# Mutating an antibody Fv against a winged helix-turn-helix protein

The target was a winged helix-turn-helix domain-containing protein from Planctomycetota.

Target sequence: MTPNHRSNDPPTSAMAGRDMESSGLARMQRGRCLRAVIETPGLTAREIEDRTEVKAHKRLPELRQSGLVVNGPARVCRISGRRAMTWLPAKHATTSRGDCA

Starting Fv, numbered sequentially along each chain: VH: EVQLQESGPSLVKPSQTLSLTCSVTGDTSKIYQLSWIRKFPGNKLEYMGYINDEGDTYYHPSLKSRISITRDTSKNQYYLQLNSVTTEDTATYYCASLSRGVWGAGTTVTVSS VL: DIVLTQSPATLSVTPGDSVSLSCRASQSIGLDLHWYQQKSHESPRLLIKYASRRMSGIPSRFSGSGSGTDFTLSINSVETEDFGMYFCQQSREMPFTFGGGTKLEIK

Predicted complex (target, then binder):
Amino acid sequence: MTPNHRSNDPPTSAMAGRDMESSGLARMQRGRCLRAVIETPGLTAREIEDRTEVKAHKRLPELRQSGLVVNGPARVCRISGRRAMTWLPAKHATTSRGDCA
Amino acid sequence: EVQLQESGPSLVKPSQTLSLTCSVTGDTSKIYQLSWIRKFPGNKLEYMGYINDEGDTYYHPSLKSRISITRDTSKNQYYLQLNSVTTEDTATYYCASLSRGVWGAGTTVTVSS
Amino acid sequence: DIVLTQSPATLSVTPGDSVSLSCRASQSIGLDLHWYQQKSHESPRLLIKYASRRMSGIPSRFSGSGSGTDFTLSINSVETEDFGMYFCQQSREMPFTFGGGTKLEIK
Repeated sequence: MTPNHRSNDPPTSAMAGRDMESSGLARMQRGRCLRAVIETPGLTAREIEDRTEVKAHKRLPELRQSGLVVNGPARVCRISGRRAMTWLPAKHATTSRGDCA
Repeated sequence: EVQLQESGPSLVKPSQTLSLTCSVTGDTSKIYQLSWIRKFPGNKLEYMGYINDEGDTYYHPSLKSRISITRDTSKNQYYLQLNSVTTEDTATYYCASLSRGVWGAGTTVTVSS
Repeated sequence: DIVLTQSPATLSVTPGDSVSLSCRASQSIGLDLHWYQQKSHESPRLLIKYASRRMSGIPSRFSGSGSGTDFTLSINSVETEDFGMYFCQQSREMPFTFGGGTKLEIK
């Protein structure tokens, strides 16, 4: 939780069952994206979407926020032909001495 | 679903410019990048280049001095020009969306006097 | 350029046989290898994406395996409609390249 949170209250709880089902789907999709990044570091989001068939543009920032992936050098995307940032596994993804201790 | 169809002359004389059109029908919103590929006699395939949905291009280095790929968004058409052709440019030419796995039917072009 | 070498060049089989087609890359391409079928007078048909992902509508007798430099397309119990050319294509780096093909023909 960052110190600059403006609000993290959900606007409504009427959809709690759907929220839990959606959160399970999103967790599975994040898992697919993370596996793709680990198997093939340096893909763009569009390349990951092509490989995994999930919306990587939404999932990859979530993985970055969780410390599991980082951005790498930009390059021309092989799917779109446009320059885009690449995605890499976080170095020492589970063990940063300053973060994990 | 999307469909691709190549058209243009079947015979071109050496030193002339080969010009082909790729017409796209169906759901054109799914074409991010349109590629041109050619198949030589003997079944060797060569990737020639692409144009993307912003008009940026890539050209195979061996063709860069004489190839041009363009598009007309209002017509959903893509164009290949290959200048200064020789008999070695005789091939079947395809347009394709490789990420979608969709290819046109191909058009055979013979370069001959 | 990354060279893809396919073997054998020709594979003569009887319907019902099971076969394997090889594609070898001149350098590692990870999983960025795709398989196509092309029959006479037809456009290429994408069978397998990313080494092992079978495309929708492709019969389950087709499967792909491999990573890095060595890749295999397998056809379990060849059917008469399977005869034709098969080629691999890499998408690891530009220019994209294709293998020289394997002709699957009736014995």

Every structure and binding outcome here was computed, and none was measured.

## CDR-H2 and the light-chain loops

For the first mutant, VH Asn52Gly with VL Arg53Lys, predicted binding fell sharply, and the starting design remained the template. VH Asn52 had hydrogen-bonded to the backbone of target Ser80 and Gly81. VL Arg53 had bonded to the backbone of target Asp50 and Arg51 and formed a salt bridge with target Glu53. The mutant had no reliable placement, perhaps because glycine lacks a side chain and lysine keeps arginine's charge without its broad hydrogen-bonding group.

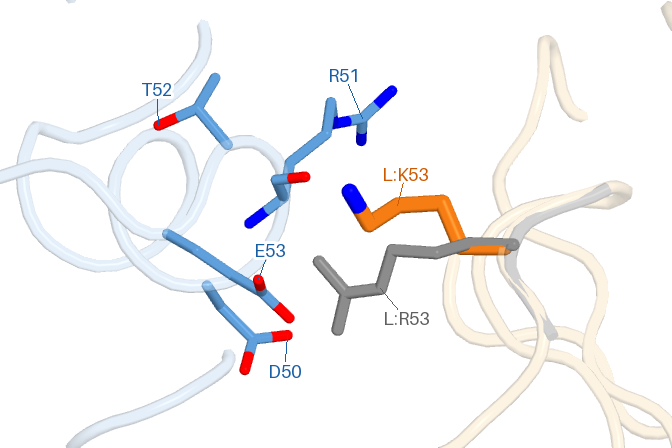
VL Arg53Lys, overlaid on the template's pose near target Asp50, Arg51 and Glu53, with the old side chain gray, the new one orange and target residues blue. Each close-up shows one of several predicted models, with close polar atoms joined by dashes; the text goes by what most predictions agree on, which may be fewer bonds.

VL Gly30Tyr with VL Leu31Ile was predicted to favor binding, and this mutant became the template. VL Gly30 had made no lasting contact, whereas the tyrosine lay against target Thr40 and Pro41. VL Ile31 packed against target Glu39 and Arg51, which leucine had only grazed. The added packing probably outweighed the loss of a hydrogen bond from VH Tyr32 to target Arg46.

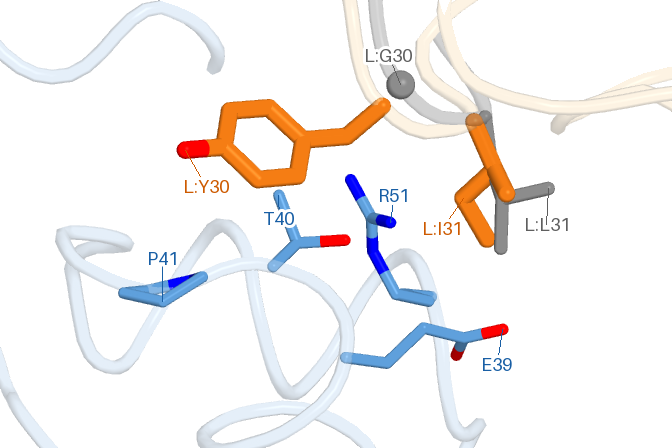
VL Gly30Tyr and Leu31Ile beside target Glu39, Thr40, Pro41 and Arg51.

Combining VH Asn52Leu with VL Lys49Gln, Tyr50Gly and Phe96Tyr had a detrimental effect on predicted affinity, so the template was kept. VL Lys49 lost its salt bridge to target Asp50, and VL Tyr50 its hold on target Asp50 and Arg51. The Fv settled differently: VH residue 52 moved from target Gly81 to Arg46, and VL residue 96 from target Arg78 to Asp50.

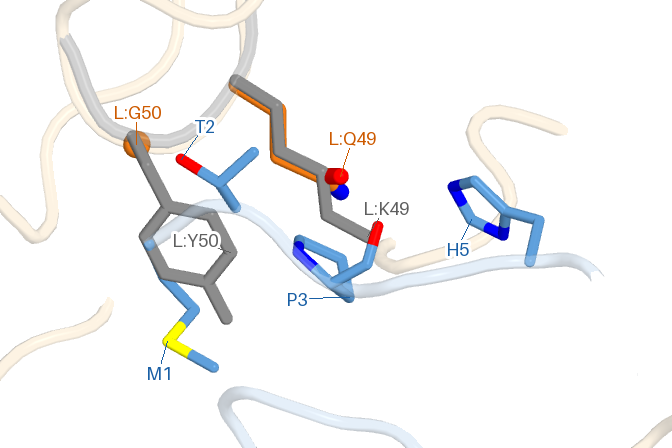
VL Tyr50Gly and Lys49Gln, with the template overlaid on the new pose, near target Met1, Thr2, Pro3 and His5.

According to the model, VH Ser99Lys with VL Lys49Val, Tyr50Val and Phe96Leu greatly decreased binding. No convincing complex formed. Valines could not supply the salt bridge and hydrogen bond to target Asp50. The other mutations disturbed residues resting on target Ile79 and Arg78, so no single cause could be assigned.

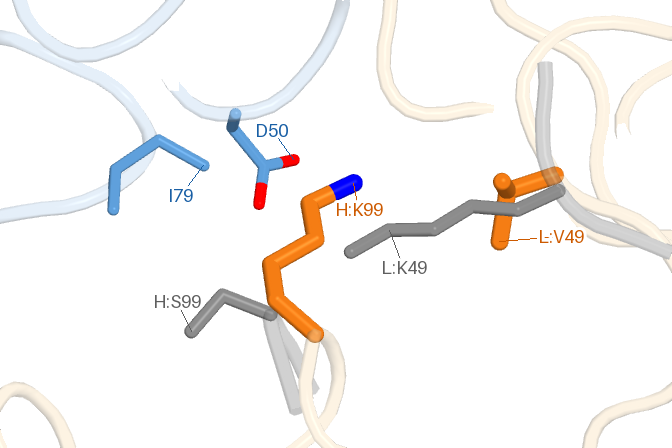
VH Ser99Lys and VL Lys49Val, overlaid on the template's pose, beside target Ile79 and Asp50.

## The target's charged side chains

The mutant carrying VH Asp53Tyr and VH Leu98Gln was expected to bind far more weakly than the template. VH Asp53 had paired with target Arg82, while VH Leu98 had no regular contact. Losing the negative charge plausibly explained the uncertain docking, although an indirect effect of the glutamine remained possible.

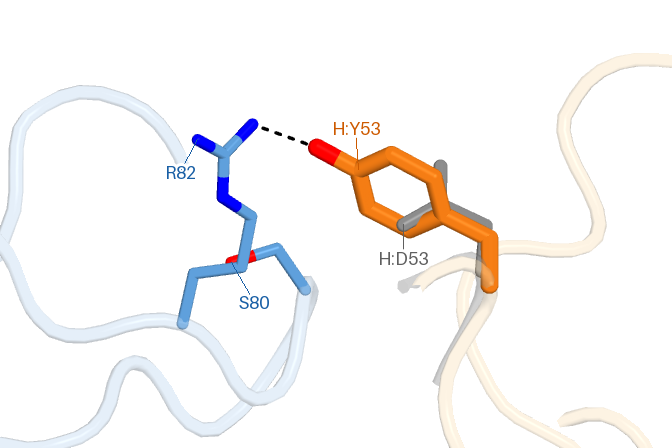
VH Asp53Tyr beside target Ser80 and Arg82.

VH Tyr32Ile with VL Asp32Ala performed much worse than the template in the predictions and gave no dependable pose. VH Tyr32 had only brushed target Arg46, Ile79 and Ser80, but VL Asp32 had formed a salt bridge with target Arg51. Alanine could not replace that charge, which may have been the greater loss.

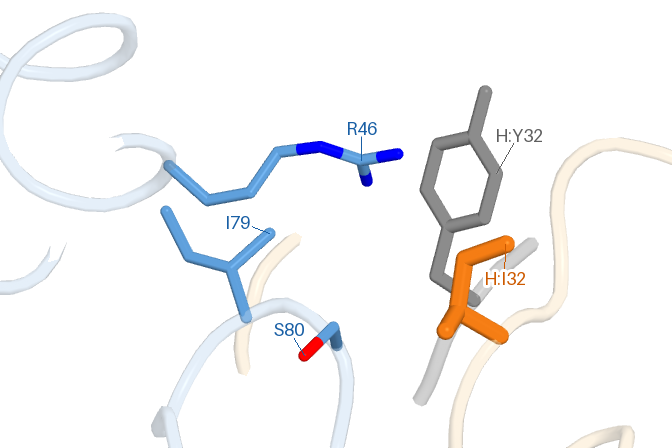
VH Tyr32Ile beside target Arg46, Ile79 and Ser80.

For VL Tyr50Leu alone, computed binding dropped steeply. The tyrosine had hydrogen-bonded to target Asp50 while packing against both it and Arg51, and with leucine the Fv could not be placed reliably. Hydrophobic bulk seemed insufficient here without the flat ring and its hydroxyl, consistent with the earlier glycine and valine mutants.

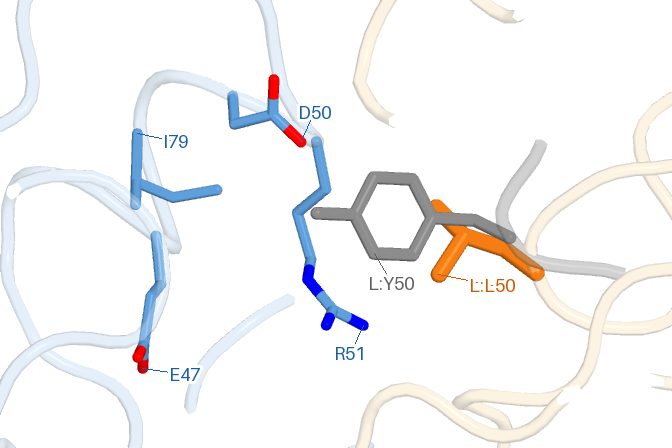
VL Tyr50Leu beside target Glu47, Asp50, Arg51 and Ile79.

## The heavy chain around target Ile79 to Gly81

VH Gln33Ile was favorable for predicted binding and was carried into the template. Glutamine had skimmed target Cys77 through Gly81, whereas isoleucine packed against Ile79, Ser80 and Gly81. A branched nonpolar side chain apparently suited this uncharged loop segment, even though VH Ser99 lost its packing with target Ile79 and VL Ile31 with target Glu39.

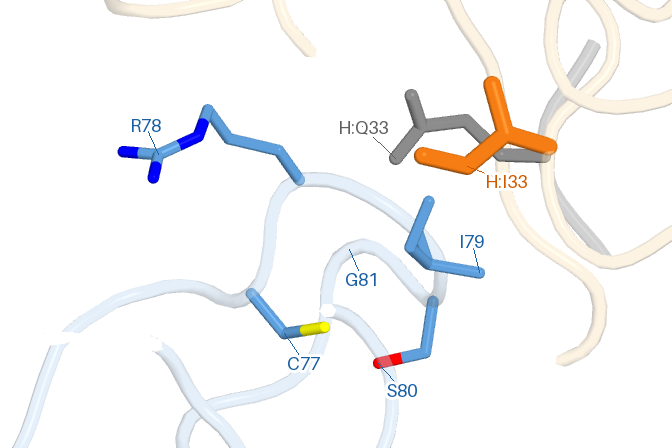
VH Gln33Ile beside target Cys77 through Gly81.

The joint effect of VH Ile31Thr, Leu34Trp, Asp56Leu and Leu98Ile on modelled affinity was beneficial, and all four entered the template. VH residue 56 still only grazed target Gly81, and the others made no persistent contact. VH Tyr32 gained packing against target Ser80, hinting at a loop adjustment, but the mutated residues' own contacts did not explain the gain.

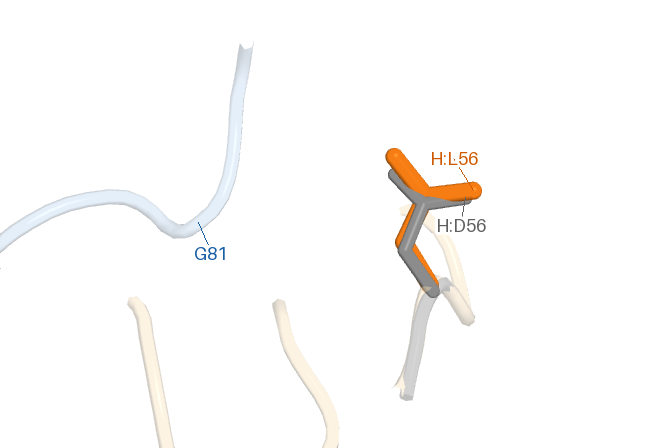
VH Asp56Leu beside target Gly81.

In the model, VH Asn52Tyr with VL Ile31Asn, Asp32Gln and Phe96Trp severely reduced binding, leaving no trustworthy pose. The mutant gave up the amide that bonded to target Ser80 and Gly81, along with both the nonpolar and acidic partners of target Arg51. It also enlarged the ring beside target Arg78. Any of these could have contributed.

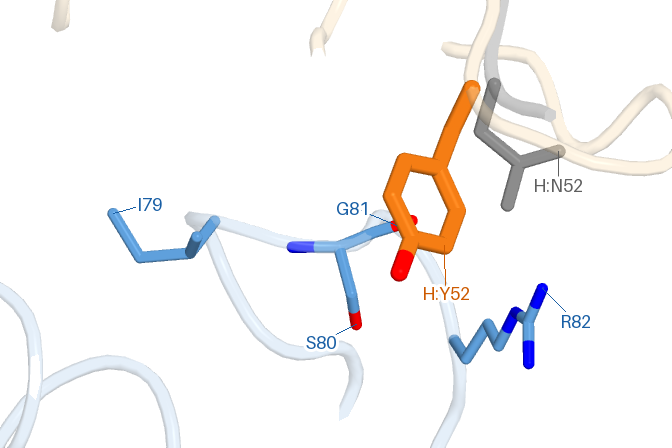
VH Asn52Tyr, overlaid on the template's pose, beside target Ile79 through Arg82.

## CDR-L3 and target Arg78

The VL Glu93Ser mutant was predicted to bind about as well as the template and was not adopted. Both side chains made only glancing contact with target Arg78. Glutamate had formed no salt bridge there, so removing its charge probably cost little.

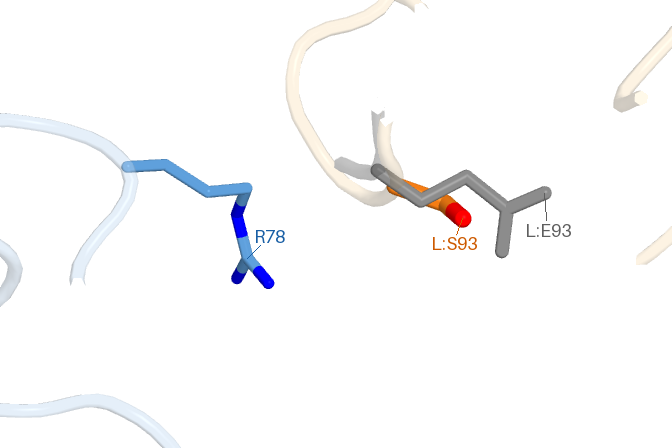
VL Glu93Ser beside target Arg78.

VL Ser91Val with VL Glu93Ser also performed on par with the template in the calculations and was set aside. VL residue 91 hydrogen-bonded to target Arg78 through its own backbone, and valine preserved that bond. Such main-chain contacts can survive a change in side-chain chemistry.

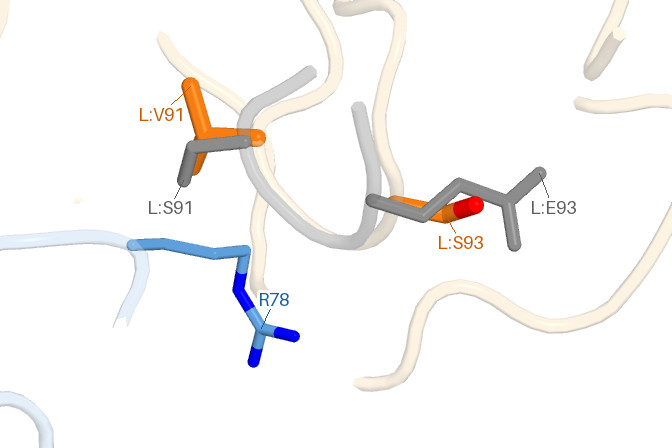
VL Ser91Val and Glu93Ser beside target Arg78.

## CDR-H2 and its neighbors

With VH Asn52Lys and VH Leu56Tyr, predicted binding fell far below the template's. The pose shifted, and VH residue 52 traded its bonds to the backbone of target Ser80 and Gly81 for salt bridges with target Glu49 and Asp50. This put the lysine near the like charge of target Arg46, which VH Tyr56 now brushed. The new ion pairs apparently did not compensate for the original fit.

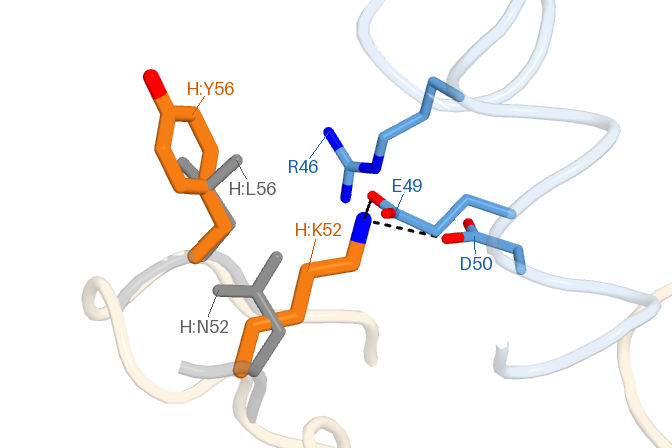
VH Asn52Lys and Leu56Tyr, with the template overlaid on the new pose, near target Arg46, Glu49 and Asp50.

The reversion VH Leu56Asp was neutral for computed binding, and the template kept leucine. Either residue merely skimmed target Gly81. This suggested that the earlier four-mutation gain owed little to VH position 56.

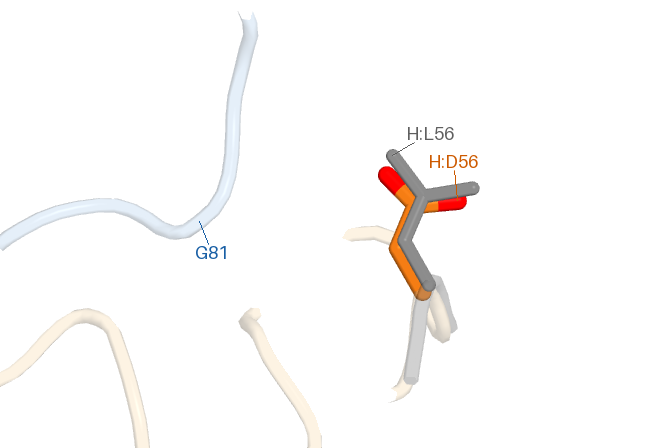
VH Leu56Asp beside target Gly81.

VH Glu54Phe and Leu56Trp, together with VL Arg53Leu and Phe96Ile, were strongly detrimental to expected affinity. No well-defined complex emerged. Nonpolar residues replaced the salt-bridge partners of target Arg82 and Glu53, a likely cost, although the lost ring at target Arg78 and the bulk added near Gly81 could also have mattered.

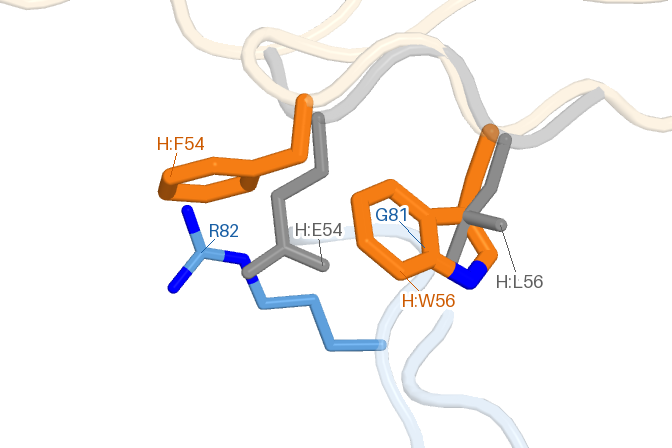
VH Leu56Trp and Glu54Phe, overlaid on the template's pose, beside target Gly81 and Arg82.

According to the model, VH Tyr50Ser and Glu54Asn with VL Lys49Arg and Glu93Phe markedly decreased binding. VH Ser50 lost the tyrosine's packing against target Gly81, and VH Asn54 offered target Arg82 a hydrogen bond in place of packing and a salt bridge. VL Arg49 still paired with target Asp50, and VL Phe93 stayed peripheral. The heavy-chain losses were therefore the likelier cause, despite extra packing by VH Ile33 and Asn52.

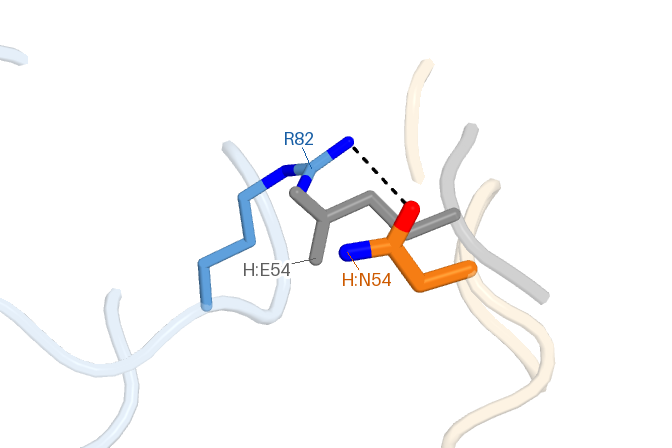
VH Glu54Asn beside target Arg82.

The VH Ile33Lys mutant was predicted to be a much weaker binder than the template. Isoleucine had rested against target Ser80, while lysine packed against target Ile79 and Ser80 and bonded to the backbone of Arg78. However, VL Ile31 lost its packing with target Arg51, and VL Ser91 its bond to target Arg78. A long, positive side chain in this arginine-flanked loop may have unsettled the wider interface.

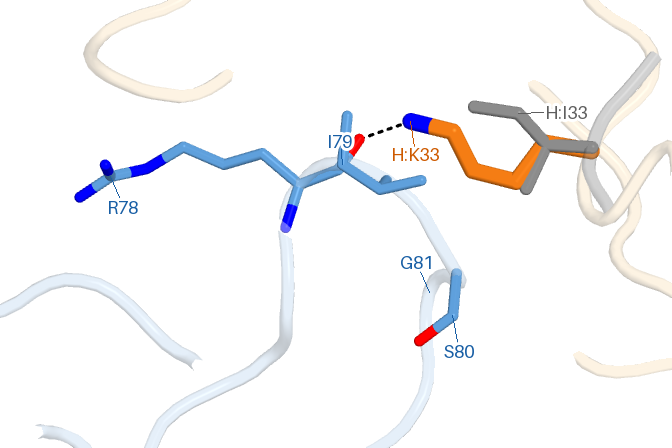
VH Ile33Lys beside target Arg78 through Gly81.

## What the target asked of a binder

The best design carried VH Ile31Thr, Gln33Ile, Leu34Trp, Asp56Leu and Leu98Ile with VL Gly30Tyr and Leu31Ile. It was predicted to bind far better than the starting Fv, through a confidently modelled interface.

Final sequence: VH: EVQLQESGPSLVKPSQTLSLTCSVTGDTSKTYIWSWIRKFPGNKLEYMGYINDEGLTYYHPSLKSRISITRDTSKNQYYLQLNSVTTEDTATYYCASISRGVWGAGTTVTVSS VL: DIVLTQSPATLSVTPGDSVSLSCRASQSIYIDLHWYQQKSHESPRLLIKYASRRMSGIPSRFSGSGSGTDFTLSINSVETEDFGMYFCQQSREMPFTFGGGTKLEIK

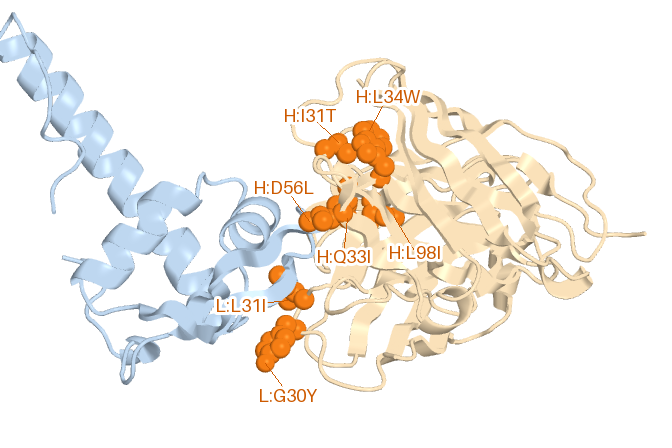
The final complex, with the target pale blue, the Fv pale orange and side chains that differ from the start shown as orange spheres.

The predictions favored complementary charges: acidic VH Asp53 and Glu54 for target Arg82, acidic VL Asp32 for target Arg51, and basic VL Lys49 and Arg53 for target Asp50 and Glu53, respectively. They also favored the small amide of VH Asn52 against the backbone of target Ser80 and Gly81. These preferences were inferred from contacts and combined mutations.

Single mutations gave the clearest evidence, supporting tyrosine at VL 50 against target Asp50 and Arg51, and nonpolar isoleucine at VH 33 against target Ser80. Further packing came from VL Tyr30 on target Thr40 and Pro41, VL Ile31 on Arg51, VL Phe96 on Arg78 and VH Tyr50 on Gly81. VH Tyr32 lay against target Arg46, Ile79 and Ser80 and again hydrogen-bonded to Arg46, while the backbone of VL 91 and 92 held target Arg78.

VH 56, VL 91 and VL 93 tolerated some change. The predictions argued against removing salt bridges, replacing VH Asn52 or VL Tyr50, and placing lysine at VH 33.